A phenylalanine on one of the target's helices was the landmark of this site, with a nanobody's loops gathered around its ring. The target was a TnsA endonuclease N-terminal domain-containing protein from a Gammaproteobacteria bacterium. Every structure and verdict here came from computation, with no affinity measured.

The target's sequence was: MASKFHQSFFHPNNPKKYVGKGSIKMRSSWETTFAMFCDNDPNVLEWASESIRIPYFNPLTRKKTTYVPDFLVRYKDARGKEVVELVEIKPYKQSVFEGRQNQKQKEVVAVNHAKWKAAQMFCKAKGIQFRVVTEKELYRK

The starting nanobody's sequence was: QVQLVESGGGLVQAGGSLRLSCAASGFNVGFGILAWYRQAPGKEREWVAAIQGNGGDTKYADSVKGRFTISRDNAKNTVYLQMNSLKPEDTAVYYCYVGFLLEYWGQGTQVTVSA

A model of the two together, with the target as the first chain:
Amino acid sequence: MASKFHQSFFHPNNPKKYVGKGSIKMRSSWETTFAMFCDNDPNVLEWASESIRIPYFNPLTRKKTTYVPDFLVRYKDARGKEVVELVEIKPYKQSVFEGRQNQKQKEVVAVNHAKWKAAQMFCKAKGIQFRVVTEKELYRK
Amino acid sequence: QVQLVESGGGLVQAGGSLRLSCAASGFNVGFGILAWYRQAPGKEREWVAAIQGNGGDTKYADSVKGRFTISRDNAKNTVYLQMNSLKPEDTAVYYCYVGFLLEYWGQGTQVTVSA
């Protein structure tokens, strides 16, 4: 049986940068790596994990529910401008319709697109950025 | 300021080996996603390999699997690319990268593989 990533708690080296509440729970190695990046990058000013709840309509259950994106980050971009960005970490296959996907995989993508559409609207209304980060972000650069 | 400086490039005959190094400052290589990219003349920059600094998980482009190895040395704050069984199509400028949300690039080091 292959090993699976176990849920873990993150302990920042720079706790003054962390502005969320309570313990910091990581649900994948990619989330842990992102948290370590935020904690240690000198251009990341503040960050929080699972800090914002966004209502959306789930197209499979046909019910209103809530979505909690992975991270909220305040950072200085390459031009020195402060940006606030809501970030979701997702495997690429769960972010797009492509290739040979069975019905359950297509349903996951459809739900994620509904969540991200709601997040885009929320962020636009608040004047903040929204980004979905996949492992393929590294591969396209 | 985060800075990345690549070294170890050069001219090598096909079938040979090279080891690229990327020395980082202003950022601890154990706390990020580290990668190598390359760009051949007239082509778009392409990803080659990545390593997660916290756990050592690696991923490779199909074109280099089994020939290239990415690694890191936290004590030296340095990322490496061991390139074996080099082919002329590996000729490119190789760039060190650290990033995820924010992106930092080195200046590049030339690798030329002669037939």

Residues were numbered sequentially along each chain, without an antibody numbering scheme. The landmark was the target's Phe37, touched by the binder's Phe27 in CDR1 and by Phe100 and Leu102 in CDR3. All mutations were in the binder, and each mutant was compared with the baseline, the best design up to that point.

We began with Leu102Met in CDR3, where the leucine lay against the target's Phe37, Asn43 and Tyr75. This mutant was a poorer predicted binder than the starting design. It could not be placed reliably on the target, leaving no new contacts to inspect. Methionine is also hydrophobic, so the spot may have preferred leucine's compact, branched shape.

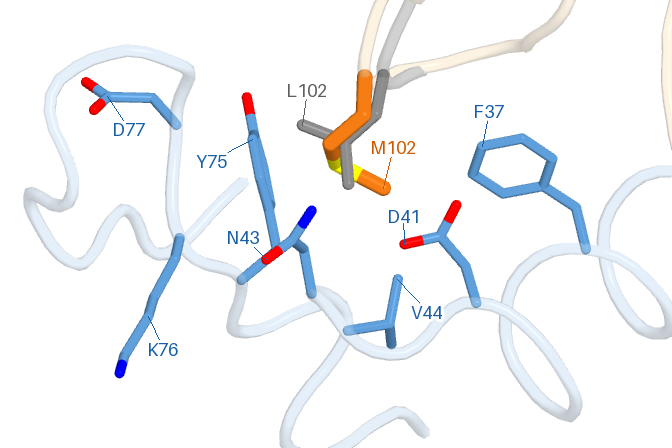
Leu102Met near the target's Phe37, Asn43 and Tyr75, with the old side chain in gray, the new one in orange and target residues in blue. The close-ups each come from a single predicted structure, whose polar contacts are dashed; the discussion ignores those that don't recur across predictions.

Next came Gln52Gly in CDR2 with Leu102Ser. The glutamine rested on the target's Trp30, and the leucine on Phe37, Asn43 and Tyr75. Together they made a poorer predicted binder, again with an uncertain pose. Both mutations removed side-chain bulk from the interface, and either could have been responsible.

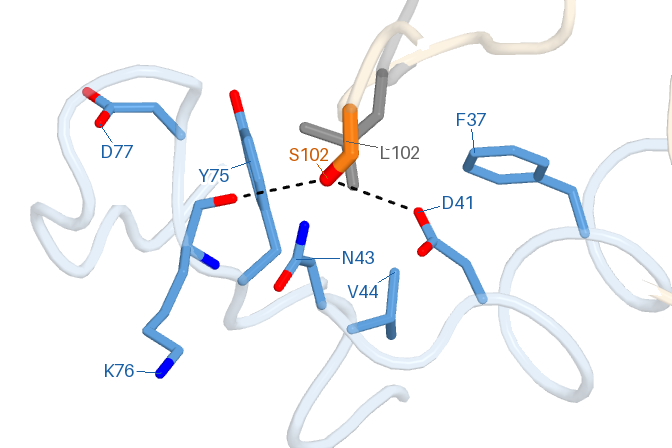
Leu102Ser, with the target's Phe37, Asn43 and Tyr75 among the residues drawn.

In CDR1, Phe31Leu replaced a ring that leaned on the target's Met36 and Asn40. The result was a poorer predicted binder, and no dependable complex emerged. Perhaps leucine lacked the reach and flat face needed to cover that part of the helix.

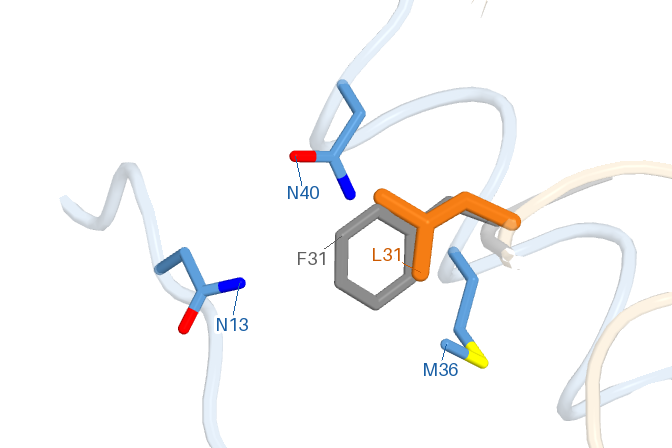
Phe31Leu beside the target's Asn13, Met36 and Asn40.

Leu101Phe and Leu102Lys then changed neighbours in CDR3. Leu101 occupied a hydrophobic patch formed by the target's Phe34, Val73 and Tyr75, while Leu102 met Phe37, Asn43 and Tyr75. The double mutant was a poorer predicted binder. Its placement was unresolved, and the effect of the larger ring could not be separated from that of the new charge.

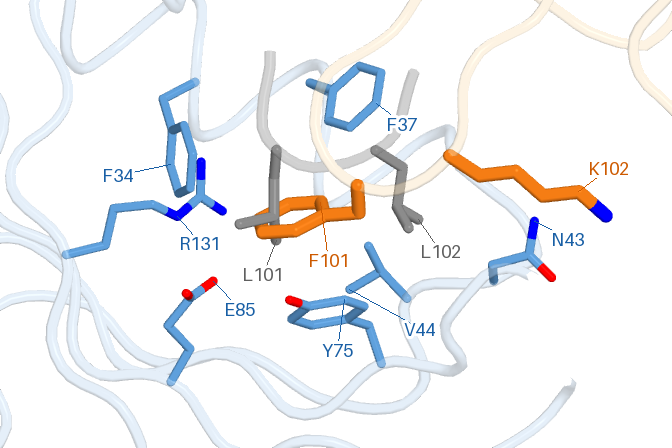
Leu101Phe and Leu102Lys near the target's Phe34, Phe37, Asn43 and Tyr75.

Gly30Asp added an acid in CDR1, where the glycine only grazed the target's Met36. As a predicted binder it was about equal to the baseline, which we kept. The aspartate also just brushed Met36, and elsewhere the binder's Gln52 gained a hydrogen bond to the target's Thr33. Position 30 probably pointed mostly into solvent, where a charge costs little.

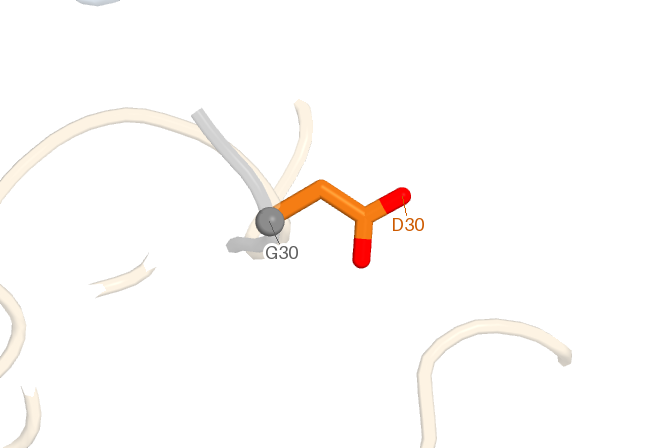
Gly30Asp, with no target residue near enough to be drawn.

What about Leu102Lys alone, in place of the leucine touching the target's Phe37, Asn43 and Tyr75? It was a poorer predicted binder, with no trustworthy pose. A charged amine may have been ill suited to these aromatic neighbours. Since lysine alone was enough to unsettle the complex, the earlier double mutant told us little about phenylalanine at 101.

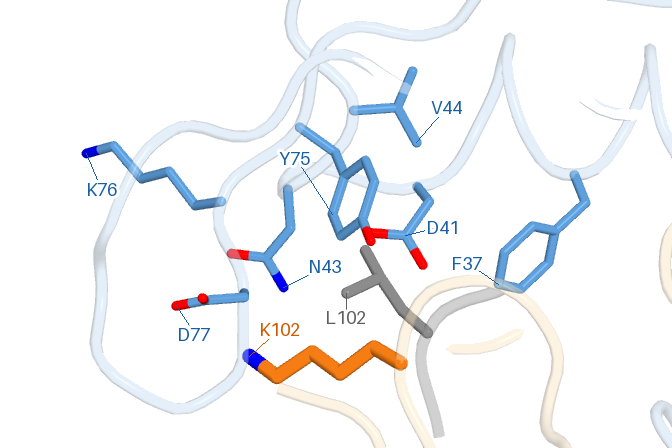
Leu102Lys, drawn with the target's Phe37, Asn43, Tyr75 and neighbouring residues.

Gly26Phe was paired with Leu101Lys. The CDR1 glycine skimmed the target's Pro42, and the leucine sat among Phe34, Val73 and Tyr75. A poorer predicted binder came out, and its position on the target was unclear. Burying a charge in that hydrophobic patch was a plausible cause, although replacing the glycine could also have strained CDR1.

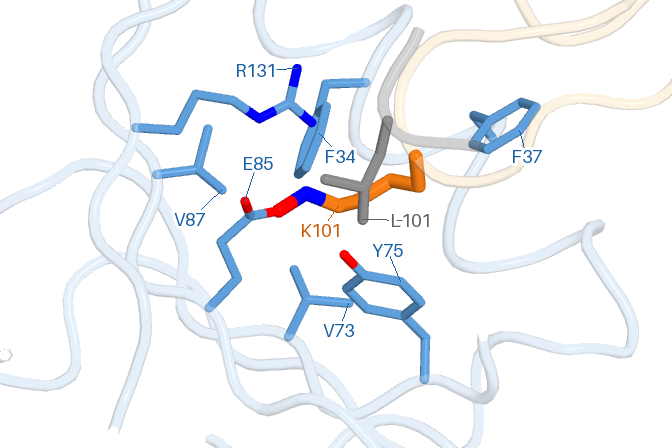
Leu101Lys among the target's Phe34, Phe37, Val73 and Tyr75.

Gly99Arg and Phe100Leu came together in CDR3. Gly99 hardly reached the target's Phe37, whereas Phe100 was nestled among Trp30, Phe34, Phe37, Ile89 and Val133. This mutant was a much better predicted binder and became the baseline.

The nanobody had shifted on the target. Arg99 lay along Phe37 and hydrogen-bonded to the backbone of the target's Glu137, despite the like charge of Arg131 nearby. Leu100 now faced the target's Asn40 and Asp41, and the backbone of the binder's Leu101 bonded to Asp41. The binder's Ile33 traded Trp30 for Phe37 and Tyr139, while Phe27 let go of Phe37 and Asp41. Arginine's long chain and polar tip may have anchored this arrangement, but the pair had to share the credit.

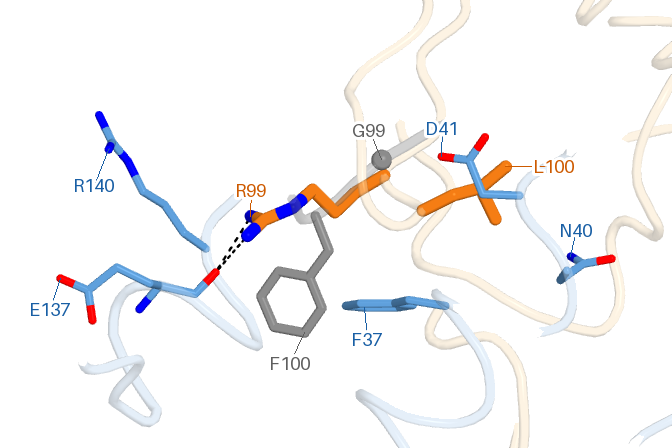
Phe100Leu and Gly99Arg near the target's Phe37, Asn40, Asp41 and Glu137, with the old binder laid onto the new pose.

On that baseline we looked at Phe27Tyr with Leu100Phe. Phe27 now made only glancing contact with the target's Asn40, and Leu100 touched Asn40 and Asp41. The pair gave a far poorer predicted binder that could not be positioned with confidence. With arginine at 99, there may have been no room for a ring at 100, though the added hydroxyl at 27 could not be excluded.

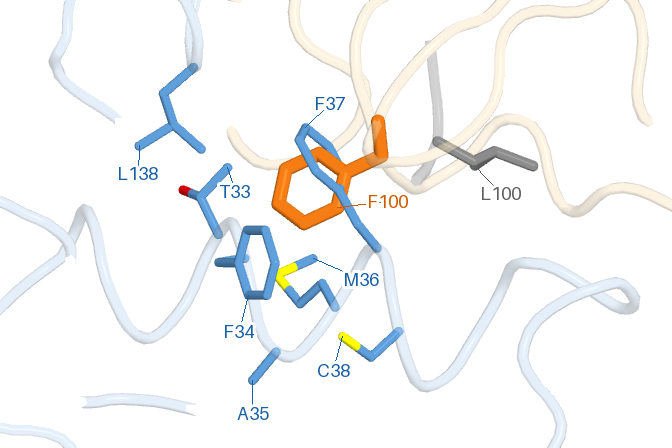
Leu100Phe near the target's Thr33, Phe34, Met36 and Phe37, with the mutant laid onto the earlier design's pose.

Then came Leu101Phe by itself. The leucine contacted the target's Phe34, Asp41, Val44 and Tyr75, with its backbone bonded to Asp41. Phenylalanine made a better predicted binder and was carried forward. It kept all those interactions and also reached Phe37, Cys38 and Val73, although the binder's Leu102 lost touch with the target's Asp77. The larger ring probably filled this aromatic-lined hollow more completely.

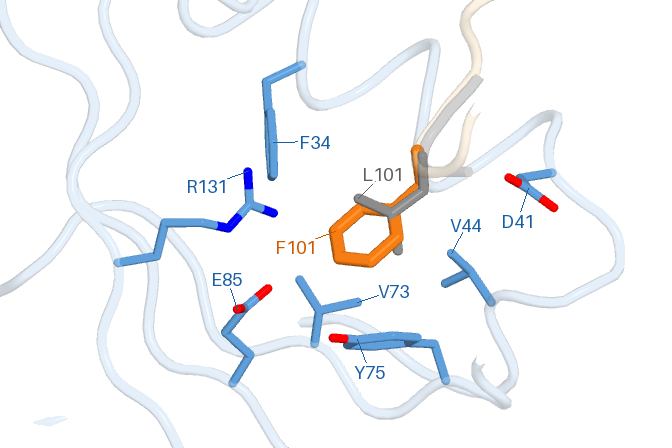
Leu101Phe with the target's Phe34, Asp41, Val44, Val73 and Tyr75.

Back in CDR1, Gly30Arg was combined with Phe31Tyr. Gly30 had no consistent partner, while Phe31 touched the target's Asn13, Met36 and Asn40 and bonded to Asn40 through its backbone. The mutant was a much better predicted binder, and both mutations joined the baseline.

Tyr31 stayed against Met36 and Asn40 and formed a hydrogen bond to Asn13, while Arg30 merely brushed Met36. The backbone bonds from binder positions 28 and 31 to Asn40 disappeared, as did Leu100's contact with it. The tyrosine hydroxyl offered the more obvious explanation, but the arginine might have contributed too.

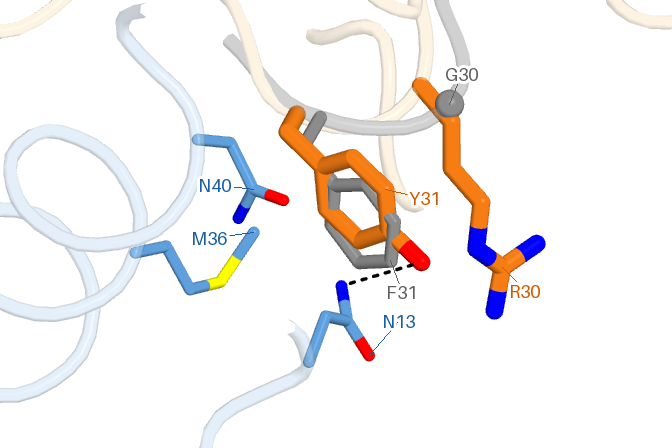
Phe31Tyr and Gly30Arg alongside the target's Asn13, Met36 and Asn40.

Gly26Asn and Tyr31Phe followed. The glycine lay at the fringe of the target's Pro42, and the tyrosine bonded to Asn13 while covering Met36 and Asn40. This was a poorer predicted binder. Asn26 remained marginal to Pro42, and Phe31 kept Met36 and Asn40 but lost the bond to Asn13. That suggested a role for the hydroxyl, without isolating it.

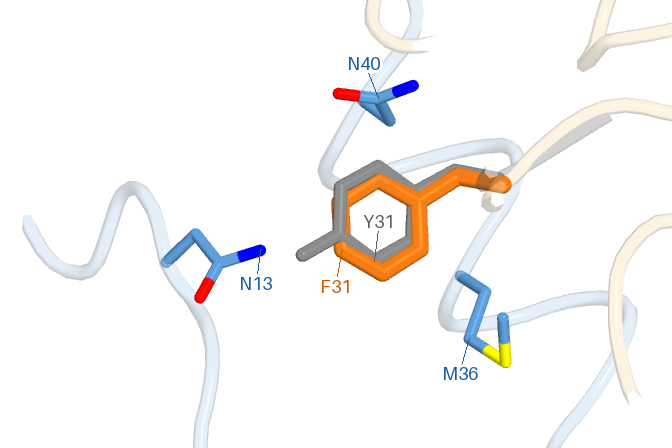
Tyr31Phe next to the target's Asn13, Met36 and Asn40.

Tyr31Phe was also combined with Leu102Lys. Tyr31 had the same partners as before, and Leu102 rested on the target's Asn43 and Tyr75, its backbone bonded to Asp41. Again we had a poorer predicted binder. The bond to Asn13 vanished, and Lys102 kept the backbone bond but gave up Asn43 and Tyr75. Either loss could have mattered. Notice that a backbone bond can outlive a substitution that spoils the side chain's fit.

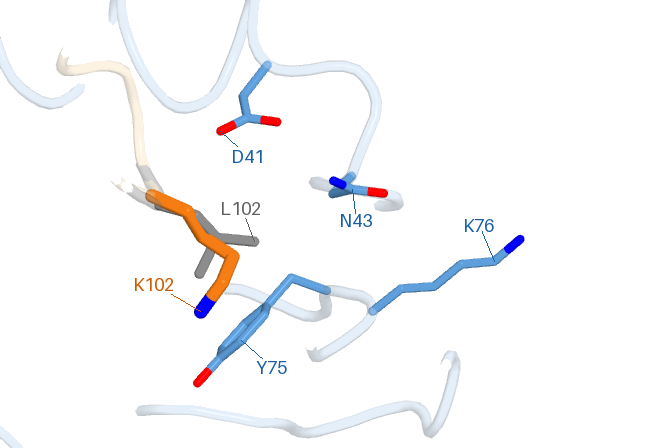
Leu102Lys with the target's Asp41, Asn43, Tyr75 and Lys76.

Gly26Tyr and Lys59Tyr altered the rim of the interface. Gly26 scarcely met the target's Pro42, and Lys59 in CDR2 by now had no lasting contact. The outcome was a far poorer predicted binder. Yet Tyr26 grazed the target's Asn40 and Pro42, Tyr59 leaned on Arg140, and the binder's Asn28 regained its backbone bond to Asn40. The contacts did not explain the drop.

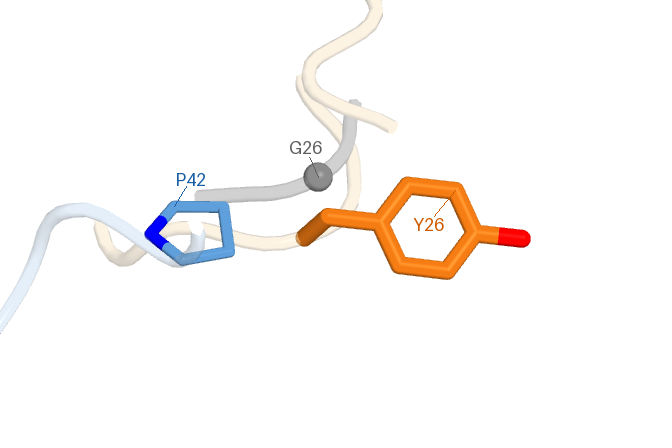
Gly26Tyr beside the target's Pro42.

Arg99Gly removed the side chain that lay on the target's Phe37 and bonded to the Glu137 backbone, close to Arg131. On its own, it produced a far poorer predicted binder. Glycine made only faint contact with Phe37, and the pose moved. The binder's Ile33 lost Phe37 and Tyr139, and Leu100 lost Asp41. In exchange, Phe27 returned to the target's Phe37, Gln52 bonded to Thr33, and Tyr97 met Lys141. This single mutation showed that the arginine mattered in this design, probably by holding the nanobody in its shifted orientation.

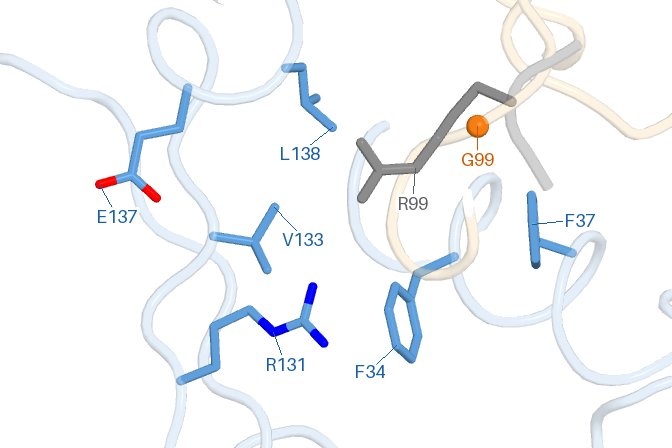
Arg99Gly amid the target's Phe34, Phe37, Arg131 and Glu137.

Arg99Gly with Leu100Phe restored the original pair, replacing the arginine at the target's Phe37 and Glu137 and the leucine at Asp41. It, too, was a far poorer predicted binder. The pose shifted, Gly99 only skimmed Phe37, and Phe100 settled among the target's Trp30, Thr33, Phe34, Phe37, Val133 and Leu138. The binder's Phe27 and Trp47 recovered their starting partners, but Ile33 lost Phe37 and Tyr139, and Phe101 lost Cys38. Evidently even a well-surrounded ring could not make up for the arginine.

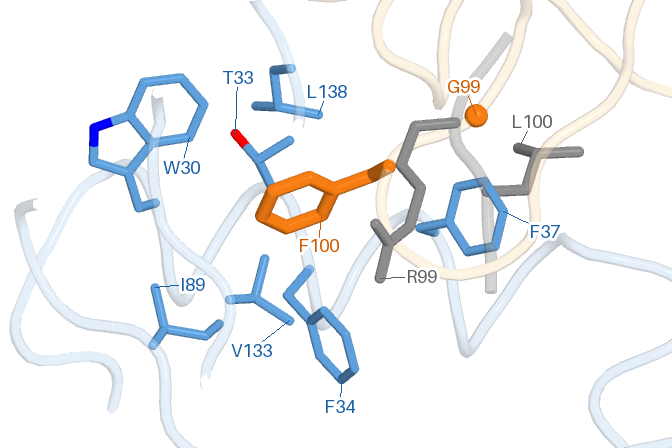
Leu100Phe and Arg99Gly near the target's Trp30, Phe34, Phe37 and Val133, with the old binder laid onto the new pose.

The best design overall therefore carried Gly30Arg, Phe31Tyr, Gly99Arg, Phe100Leu and Leu101Phe. It was a much better predicted binder than the start, with a confidently modelled interface.

Its sequence was: QVQLVESGGGLVQAGGSLRLSCAASGFNVRYGILAWYRQAPGKEREWVAAIQGNGGDTKYADSVKGRFTISRDNAKNTVYLQMNSLKPEDTAVYYCYVRLFLEYWGQGTQVTVSA

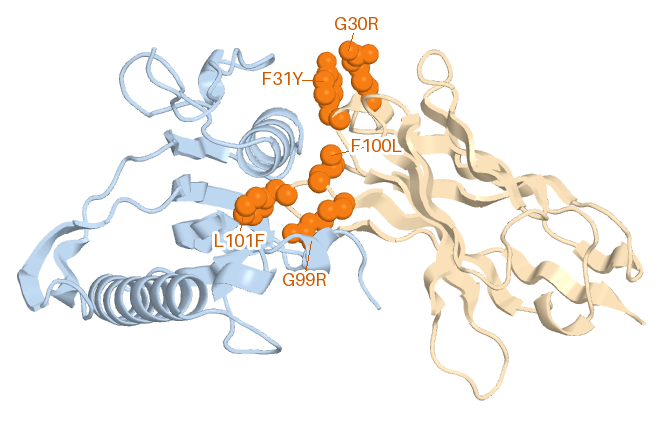
The whole final complex, with the target in pale blue, the binder in pale orange and the side chains that differ from the start as orange spheres.

So what did this target want? The predictions favored a binder that surrounded the target's Phe37 with Ile33, Arg99 and Phe101. The clearest evidence was for arginine at 99, reaching the Glu137 backbone, and for an aromatic ring at 101, filling the hollow by Phe34, Val73 and Tyr75. They also favored branched, hydrophobic leucine at 102 and, less conclusively, leucine at 100 and a tyrosine at 31 able to bond to the target's Asn13. Polar contacts completed the modelled interface: the binder's backbone at 101 and 102 bonded to Asp41, Tyr104 bonded to Asp41 and Asn43, and Glu103 formed a salt bridge with Arg140.

The predictions argued against glycine at binder position 99, leucine at 31, and methionine or lysine at 102. Lysine at 101, a ring at 100 beside Arg99, and replacements for Gly26 also appeared only in poorer predicted binders, though always alongside another mutation.